# Fitting a minibinder to a phage tail completion protein

A surface made of alanine and glycine gives a binder little to grip. This site, on a tail completion protein from an uncultured Caudovirales phage, centers on a helix rich in these small residues, with acidic side chains and exposed backbone around it. A partner has to cover the nonpolar middle while satisfying the polar rim.

Target sequence: MNLVAVRQGLAAALETISGLRVFDYVPDSAPTPAAIVEPLEITYGAAMQDGLHNLRGYVTVFDGRMSDRSSQDRVDAYVASSGAQSVKAAIEADTTLDGSCQTLQVTGAQPRSVTMQGIEYNAYRFEVLIYG

Starting binder, a helical minibinder of 79 residues: QLSPKLAIAMALRRGDDAYRNPSPESREAYEQAKRNLREALRGVSGAEARRLIEAQVERAGVDPENAEKIIDELEAAVS

In silico complex, binder last:
């Protein structure tokens, strides 16, 4: 399982969501709405058979400032389980990420805030379990 | 079979990586993405395929120095 290819696949999946700017690094500032594909979390198993690994991927999606009345509504659209703005639907459109893993599942989203240059944004952080 | 939009996004990111970090692994991922793109755009003319690919280039964050080469290679893979 190629970690670079997995992260590329997550980014490509998110890029199918119209209007969402996707970063695979943490920018100093971003035009919103934006998504950040975080570094993968690796679990090392000494007894794993077949060479399969579990990875946890994290994607943080944020839109307008927390003080903006409509920003939570826009961020909430990304956590829907279906629809054109759904992060889960976009990532799970190809659960193999073009052959970089055996399967994945978006397992949850937690509300977060993101601070960039002193500005706070409403965000959700999505957890992706990746099996490879 | 991938949707056209996803297949293009994958191919652009794989191609960008193959130029920035050339290796047997990055080249094979690019070749696979080109095969999947060909299937996803089956029946689409070369000119239409190029237009669809160009529309997604900026979103993929492709290195501007390599963008035209990648676009040319993806168009060729579809035709």
């Amino acid at each position: 399982m190629n970690l670079v290819a997995v992260r590329q696949g997550l980014a490509a999946a998110l890029e199918t969501i119209s209007g969402l700017r996707v970063f695979d690094y943490v920018p100093d500032s971003a035009p919103t709405p934006a998504a950040i594909v975080e570094p993968l979390e690796i679990t090392y198993g000494a007894a794993m058979q077949d060479g399969l690994h579990n990875l946890r991927g994290y994607v943080t999606v944020f839109d307008g400032r927390m003080s903006d009345r409509s920003s939570q509504d826009r961020v909430d659209a990304y956590v829907a389980s279906s629809g054109a703005q759904s992060v889960k639907a976009a990532i799970e459109a190809d659960t193999t990420l073009d052959g970089s893993c055996q399967t994945l599942q978006v397992t949850g989203a937690q509300p977060r805030s993101v601070t960039m240059q002193g500005i706070e944004y409403n965000a959700y952080r999505f957890e992706v379990l990746i099996y490879g | 079979q991938l949707s056209p939009k996803l297949a293009i996004a994958m191919a652009l990111r794989r191609g960008d990586d193959a130029y920035r970090n050339p290796s047997p692994e990055s080249r094979e991922a690019y070749e696979q993405a080109k095969r999947n793109l060909r299937e996803a755009l089956r029946g689409v003319s070369g000119a239409e395929a190029r237009r669809l690919i160009e529309a997604q280039v900026e979103r993929a964050g492709v290195d501007p120095e390599n963008a035209e080469k990648i676009i040319d290679e993806l168009e060729a893979a579809v035709s």

None of these binders was made or assayed, so every structure and outcome here is computed. Each mutant was built on the current lead, the best design so far, and compared with it.

## 1. A9W and R59I

In the starting binder, Ala9 on helix 1 rested against target Ala12, and Arg59 on helix 3 hydrogen-bonded to the backbone of target Glu15, Ile17 and Leu20. The mutant was inferior by the score, and the model could not place it reliably. Tryptophan may have been too bulky, and isoleucine cannot supply arginine's hydrogen bonds, but the two effects could not be separated.

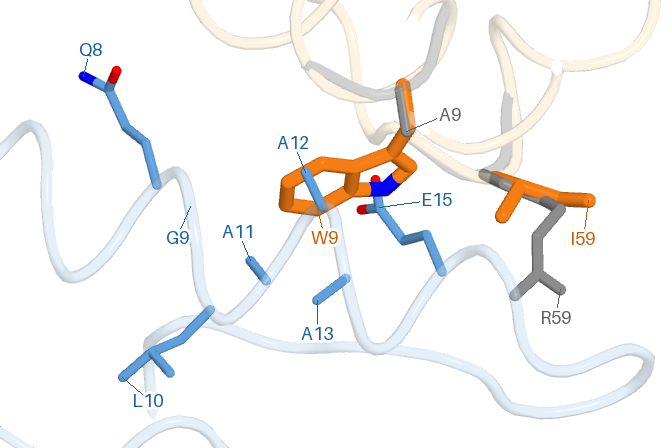
A9W and R59I overlaid on the earlier pose near target Ala12 and Glu15, with old side chains in gray, new ones in orange and target residues in blue. Throughout, dashed lines are the polar contacts of just the one model drawn; the text goes by what most predictions agree on, which may be fewer bonds.

## 2. R14K and A33I

Binder Arg14, on helix 1, hydrogen-bonded to target Gln8 and to the backbone of Ala5 and Leu97, while Ala33 on helix 2 only grazed target Asp98. These edits were predicted to be strongly deleterious, and no dependable binding mode emerged. Lysine keeps the charge but lacks the broad guanidinium group that lets arginine bridge several acceptors. Crowding by Ile33 was another possible cause.

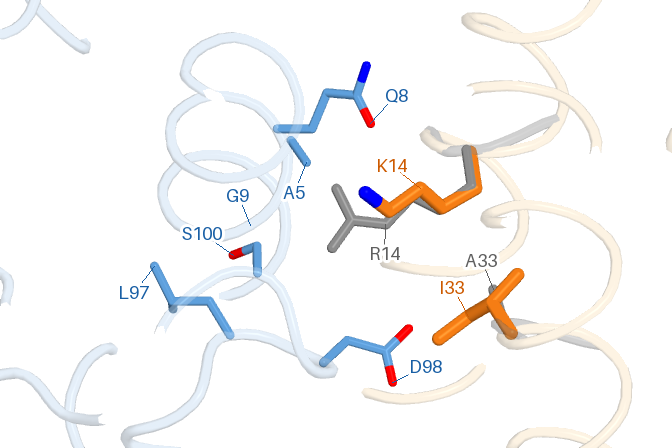
R14K and A33I overlaid on the earlier pose beside target Ala5, Gln8, Leu97 and Asp98.

## 3. A29F

Ala29, on binder helix 2, had no persistent contact with the target. With phenylalanine there, the design was much less likely to bind, by the model, and its placement was uncertain. No existing contact had been edited away, so the contacts offered no explanation.

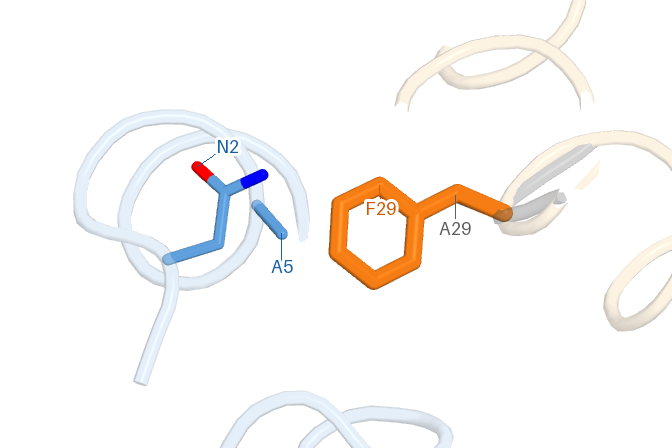
A29F overlaid on the earlier pose near target Asn2 and Ala5.

## 4. L6N and M10I

Both edits fell on binder helix 1, where Leu6 lay against target Ala13 and Thr16, and Met10 spread across target Gly9, Ala12, Leu97 and Asp98. The modelled interaction got far weaker, leaving no well-defined complex. Asparagine probably covered the nonpolar patch poorly, and branched isoleucine may have lacked methionine's reach. Either could have been responsible.

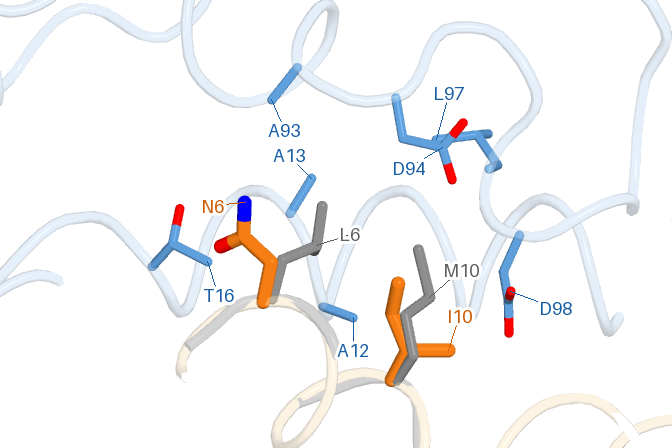
L6N and M10I overlaid on the earlier pose near target Ala12, Ala13, Thr16 and Leu97.

## 5. L2Q and R14N

Leu2, in the binder's opening loop, touched target Asp94, and Arg14 linked target Ala5, Gln8 and Leu97. The predicted effect was strongly negative, with no trustworthy pose. Asparagine is probably too short to span arginine's partners. That would fit mutant 2, although in both cases a second edit shared the blame.

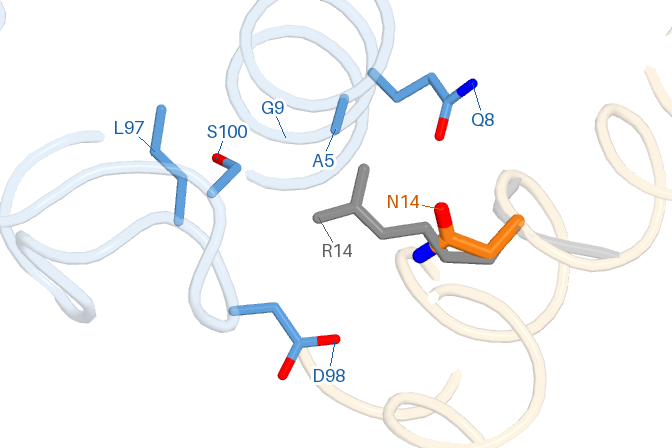
R14N overlaid on the earlier pose beside target Ala5, Gln8 and Leu97.

## 6. K5R

Lys5, on binder helix 1, leaned on target Thr16 and hydrogen-bonded to its backbone. The arginine mutant was far inferior by the score and could not be positioned with confidence. Since the charge was unchanged, the size or geometry of lysine's slim tip may have mattered.

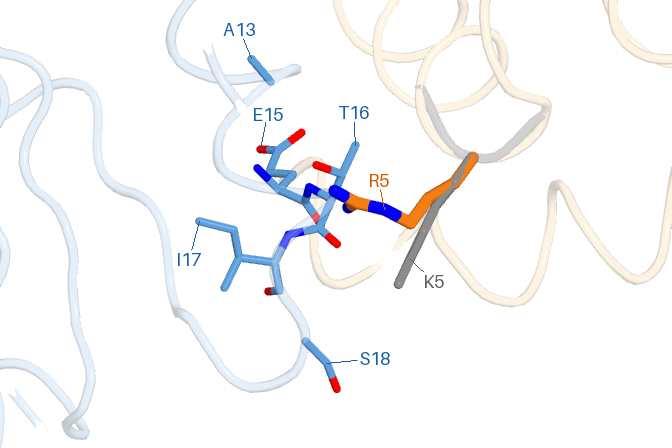
K5R overlaid on the earlier pose near target Glu15, Thr16 and Ile17.

## 7. D17Q and V62I

Asp17, on binder helix 1, hydrogen-bonded to target Gln8, whereas Val62 sat in a loop with no lasting target contact. The modelled interaction got much stronger, and this mutant became the current lead.

Gln17 now lay against target Val4, while Ile62 still made no steady contact. Target Gln8 exchanged its hydrogen bond with binder Arg14 for one with Arg13, and target Glu15 gained hydrogen bonds from binder Gln56 and the Gly61 backbone. Removing a negative charge facing an acidic target may have helped, as may tighter packing within the binder from Ile62. Neither edit was tried alone.

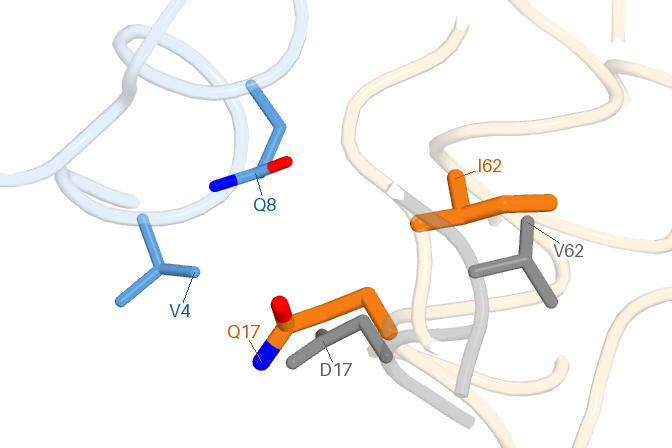
D17Q and V62I, shown with target Val4 and Gln8.

## 8. M10R and Q56W

Binder Met10 covered target Gly9, Ala12, Leu97 and Asp98, and Gln56 on helix 3 hydrogen-bonded to the backbone of target Glu15. The pair was predicted to be highly deleterious, and the model settled on no reliable arrangement. A charge in the nonpolar center could have been costly, and so could a large ring in place of the glutamine.

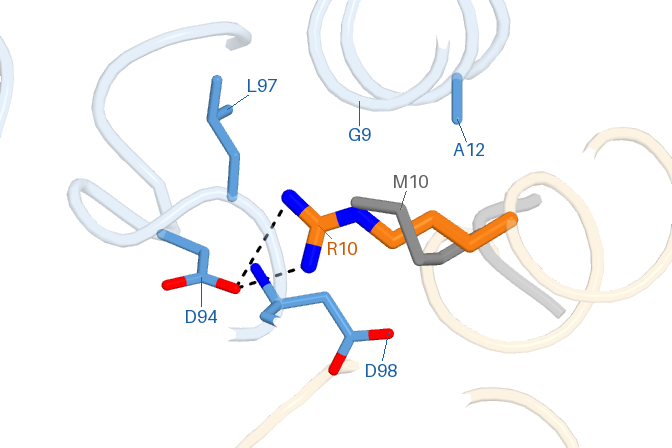
M10R, shown with target Gly9, Ala12, Asp94, Leu97 and Asp98.

## 9. Q32R

Gln32, on binder helix 2, made no steady contact with the target. The mutant was superior by the score and took over as the current lead, keeping D17Q and V62I. Arg32 reached target Asp98, and binder Arg14 picked up a hydrogen bond to target Ser100. A longer, positive side chain probably suited this acidic loop, and it displaced no existing contact.

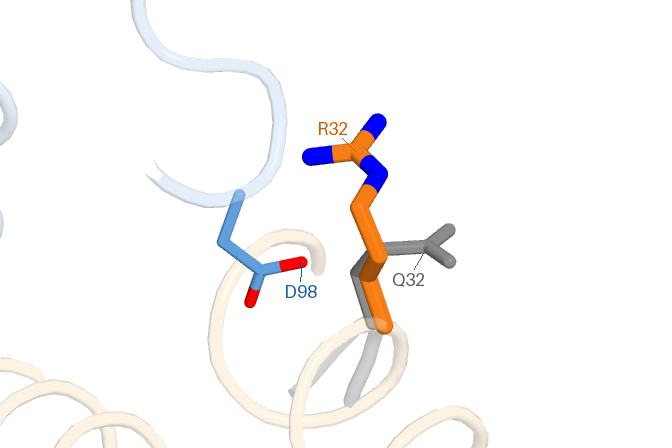
Q32R, shown with target Asp98.

## 10. L6M

Binder Leu6 nestled against target Ala13 and Thr16. Methionine in its place made the design far less likely to bind, by the model. Met6 kept those neighbors and added target Ala12, but binder Arg32 lost touch with target Asp98, and the Gly61 backbone lost its bond to target Glu15. Leucine's branched shape may have seated the binder in a way that nonpolar character alone could not.

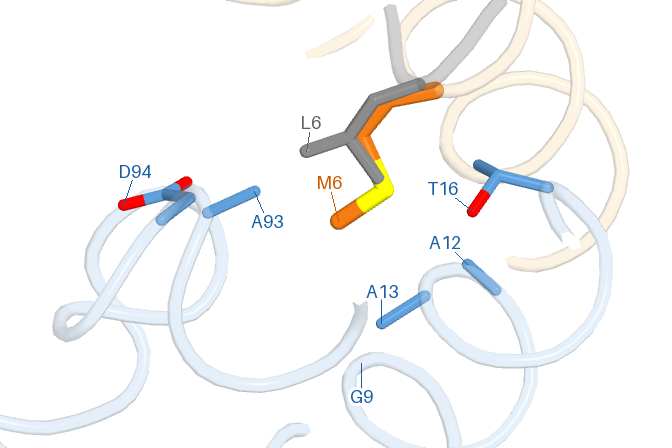
L6M, shown with target Ala12, Ala13 and Thr16.

## 11. M10R and Q56W with Arg32 present

The edits of mutant 8 returned on the newer lead, again replacing binder Met10 over the target's Gly9 and Ala12, and Gln56 at the backbone of target Glu15. The predicted effect was sharply negative.

This time the contacts could be read. Arg10 formed a salt bridge with target Asp94 but left Gly9, Ala12 and Leu97, and Trp56 lay on target Glu15 and Thr16 without glutamine's hydrogen bond. Binder Arg32 gained a bond to the target's Asp98 backbone, but Leu2 lost its contact, and Lys5 and Gly61 their hydrogen bonds. The new polar pairings apparently could not repay these losses.

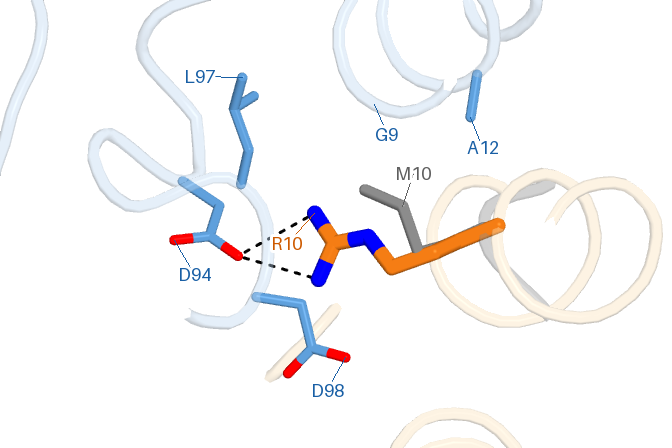
M10R, shown with target Asp94 and Asp98 alongside Gly9, Ala12 and Leu97.

## 12. K5H and A33N

Binder Lys5 hydrogen-bonded to the backbone of target Thr16, and Ala33 only brushed target Asp98. The modelled interaction became much weaker, and the pose was unresolved. Histidine is shorter than lysine and mostly neutral, so it may have missed the backbone. Together with K5R, this suggested a specific need for lysine, though Asn33 could also have contributed.

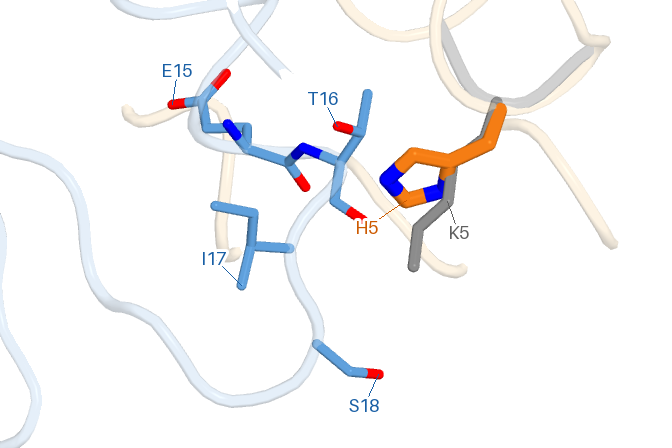
K5H overlaid on the earlier pose near target Glu15, Thr16 and Ile17.

## 13. K69R

Lys69, on binder helix 4, lay outside the interface. The edit was predicted to be neutral, and the current lead stayed. Arg69 made no steady target contact either, which probably explains why a swap that was costly at position 5 mattered so little here.

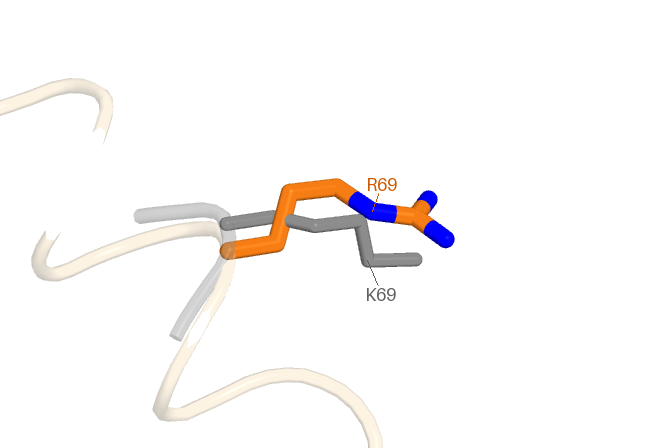
K69R, with no target residue close enough to be drawn.

## 14. S3P and A29F

Neither Ser3, in the binder's opening loop, nor Ala29 on helix 2 had a persistent target contact. The pair was predicted to be beneficial, and both edits joined the current lead.

Phe29 lay across target Asn2, Ala5, Gly99 and Ser100, where small residues leave room for a ring, and binder Arg32 gained a hydrogen bond to the target's Asp98 backbone. Pro3 made no steady contact but may have stiffened the start of helix 1. Because A29F alone had been strongly deleterious in mutant 3, any benefit from the ring presumably depended on Pro3 or on the edits inherited since.

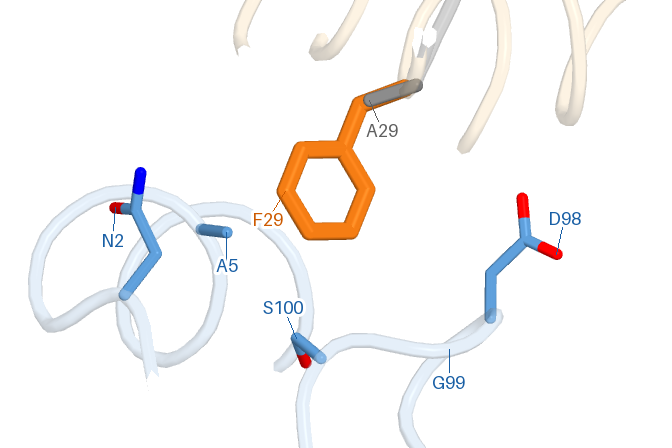
A29F, shown with target Asn2, Ala5, Gly99 and Ser100.

## 15. A9Q and E25D

Binder Ala9 sat against target Ala12, and Glu25 on helix 2 hydrogen-bonded to target Asn2. By the score, this mutant was markedly inferior.

Gln9 extended to target Glu15, while the shorter Asp25 hardly reached Asn2. Binder Arg14 and Gln17 gained hydrogen bonds to target Gln8, but Arg13 lost its own, along with its salt bridge to target Asp24, and Lys5 lost its bond to target Thr16. A larger residue at position 9 may have shifted helix 1, consistent with mutant 1, though shortening Glu25 could also have hurt.

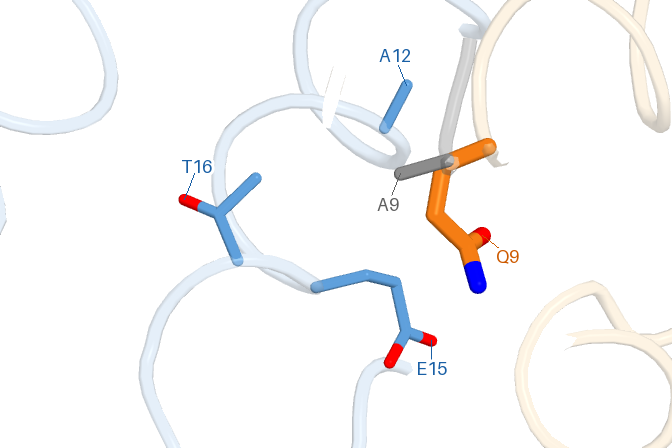
A9Q, shown with target Ala12, Glu15 and Thr16.

## 16. L2R and Q56N

Binder Leu2 touched target Asp94, and Gln56 bonded to the backbone of target Glu15. The modelled interaction was essentially unchanged, so the current lead remained. Arg2 formed salt bridges with target Asp94 and Asp98, but Asn56 fell out of contact and binder Gly61 lost its bond to target Glu15. The gains and losses may have cancelled.

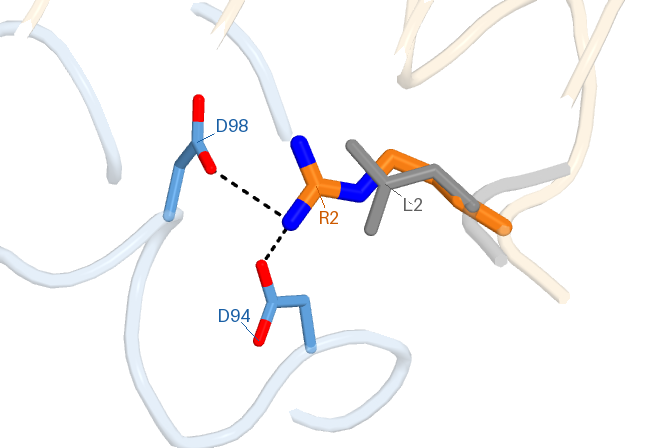
L2R, shown with target Asp94 and Asp98.

## What this target wants from a binder

The best design was mutant 14, carrying S3P, D17Q, A29F, Q32R and V62I. It was far superior to the start by the score, with a confidently predicted interface.

Final binder: QLPPKLAIAMALRRGDQAYRNPSPESREFYERAKRNLREALRGVSGAEARRLIEAQVERAGIDPENAEKIIDELEAAVS

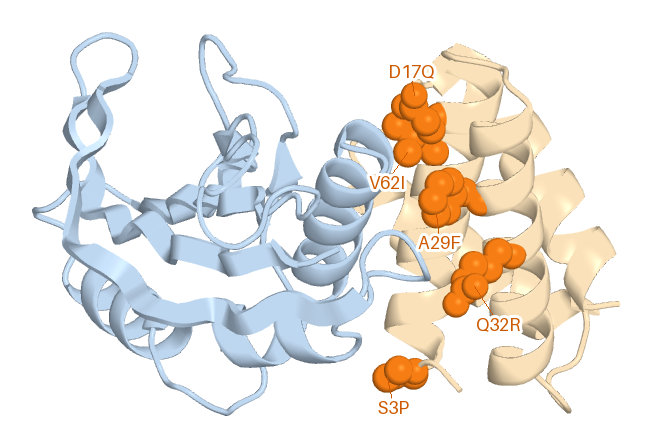
The final complex, with the target in pale blue, the binder in pale orange and side chains that differ from the start as orange spheres.

The predictions favored a close-fitting nonpolar center on binder helix 1: branched Leu6, small Ala9 and flexible Met10, together covering target Gly9, Ala12, Ala13, Thr16 and Leu97. Around it they favored long polar side chains. Binder Lys5 and Arg14 bonded to exposed target backbone, Arg13 paired with target Glu15 and Asp24, and Gln56 and the Gly61 backbone also held Glu15.

On helix 2, the predictions favored a positive Arg32, which joined Asn36 at target Asp98, and the best design kept Glu25 at target Asn2. Neutral Gln17 against target Val4 and aromatic Phe29 near target Gly99 were favored only in combination with other edits.

By the model, the things to avoid were bulk at binder position 9, charge at 10 and replacement of Arg14, though each was seen only alongside another edit. The clearest warnings came from K5R and L6M: at this interface, even a chemically similar side chain could greatly weaken predicted binding.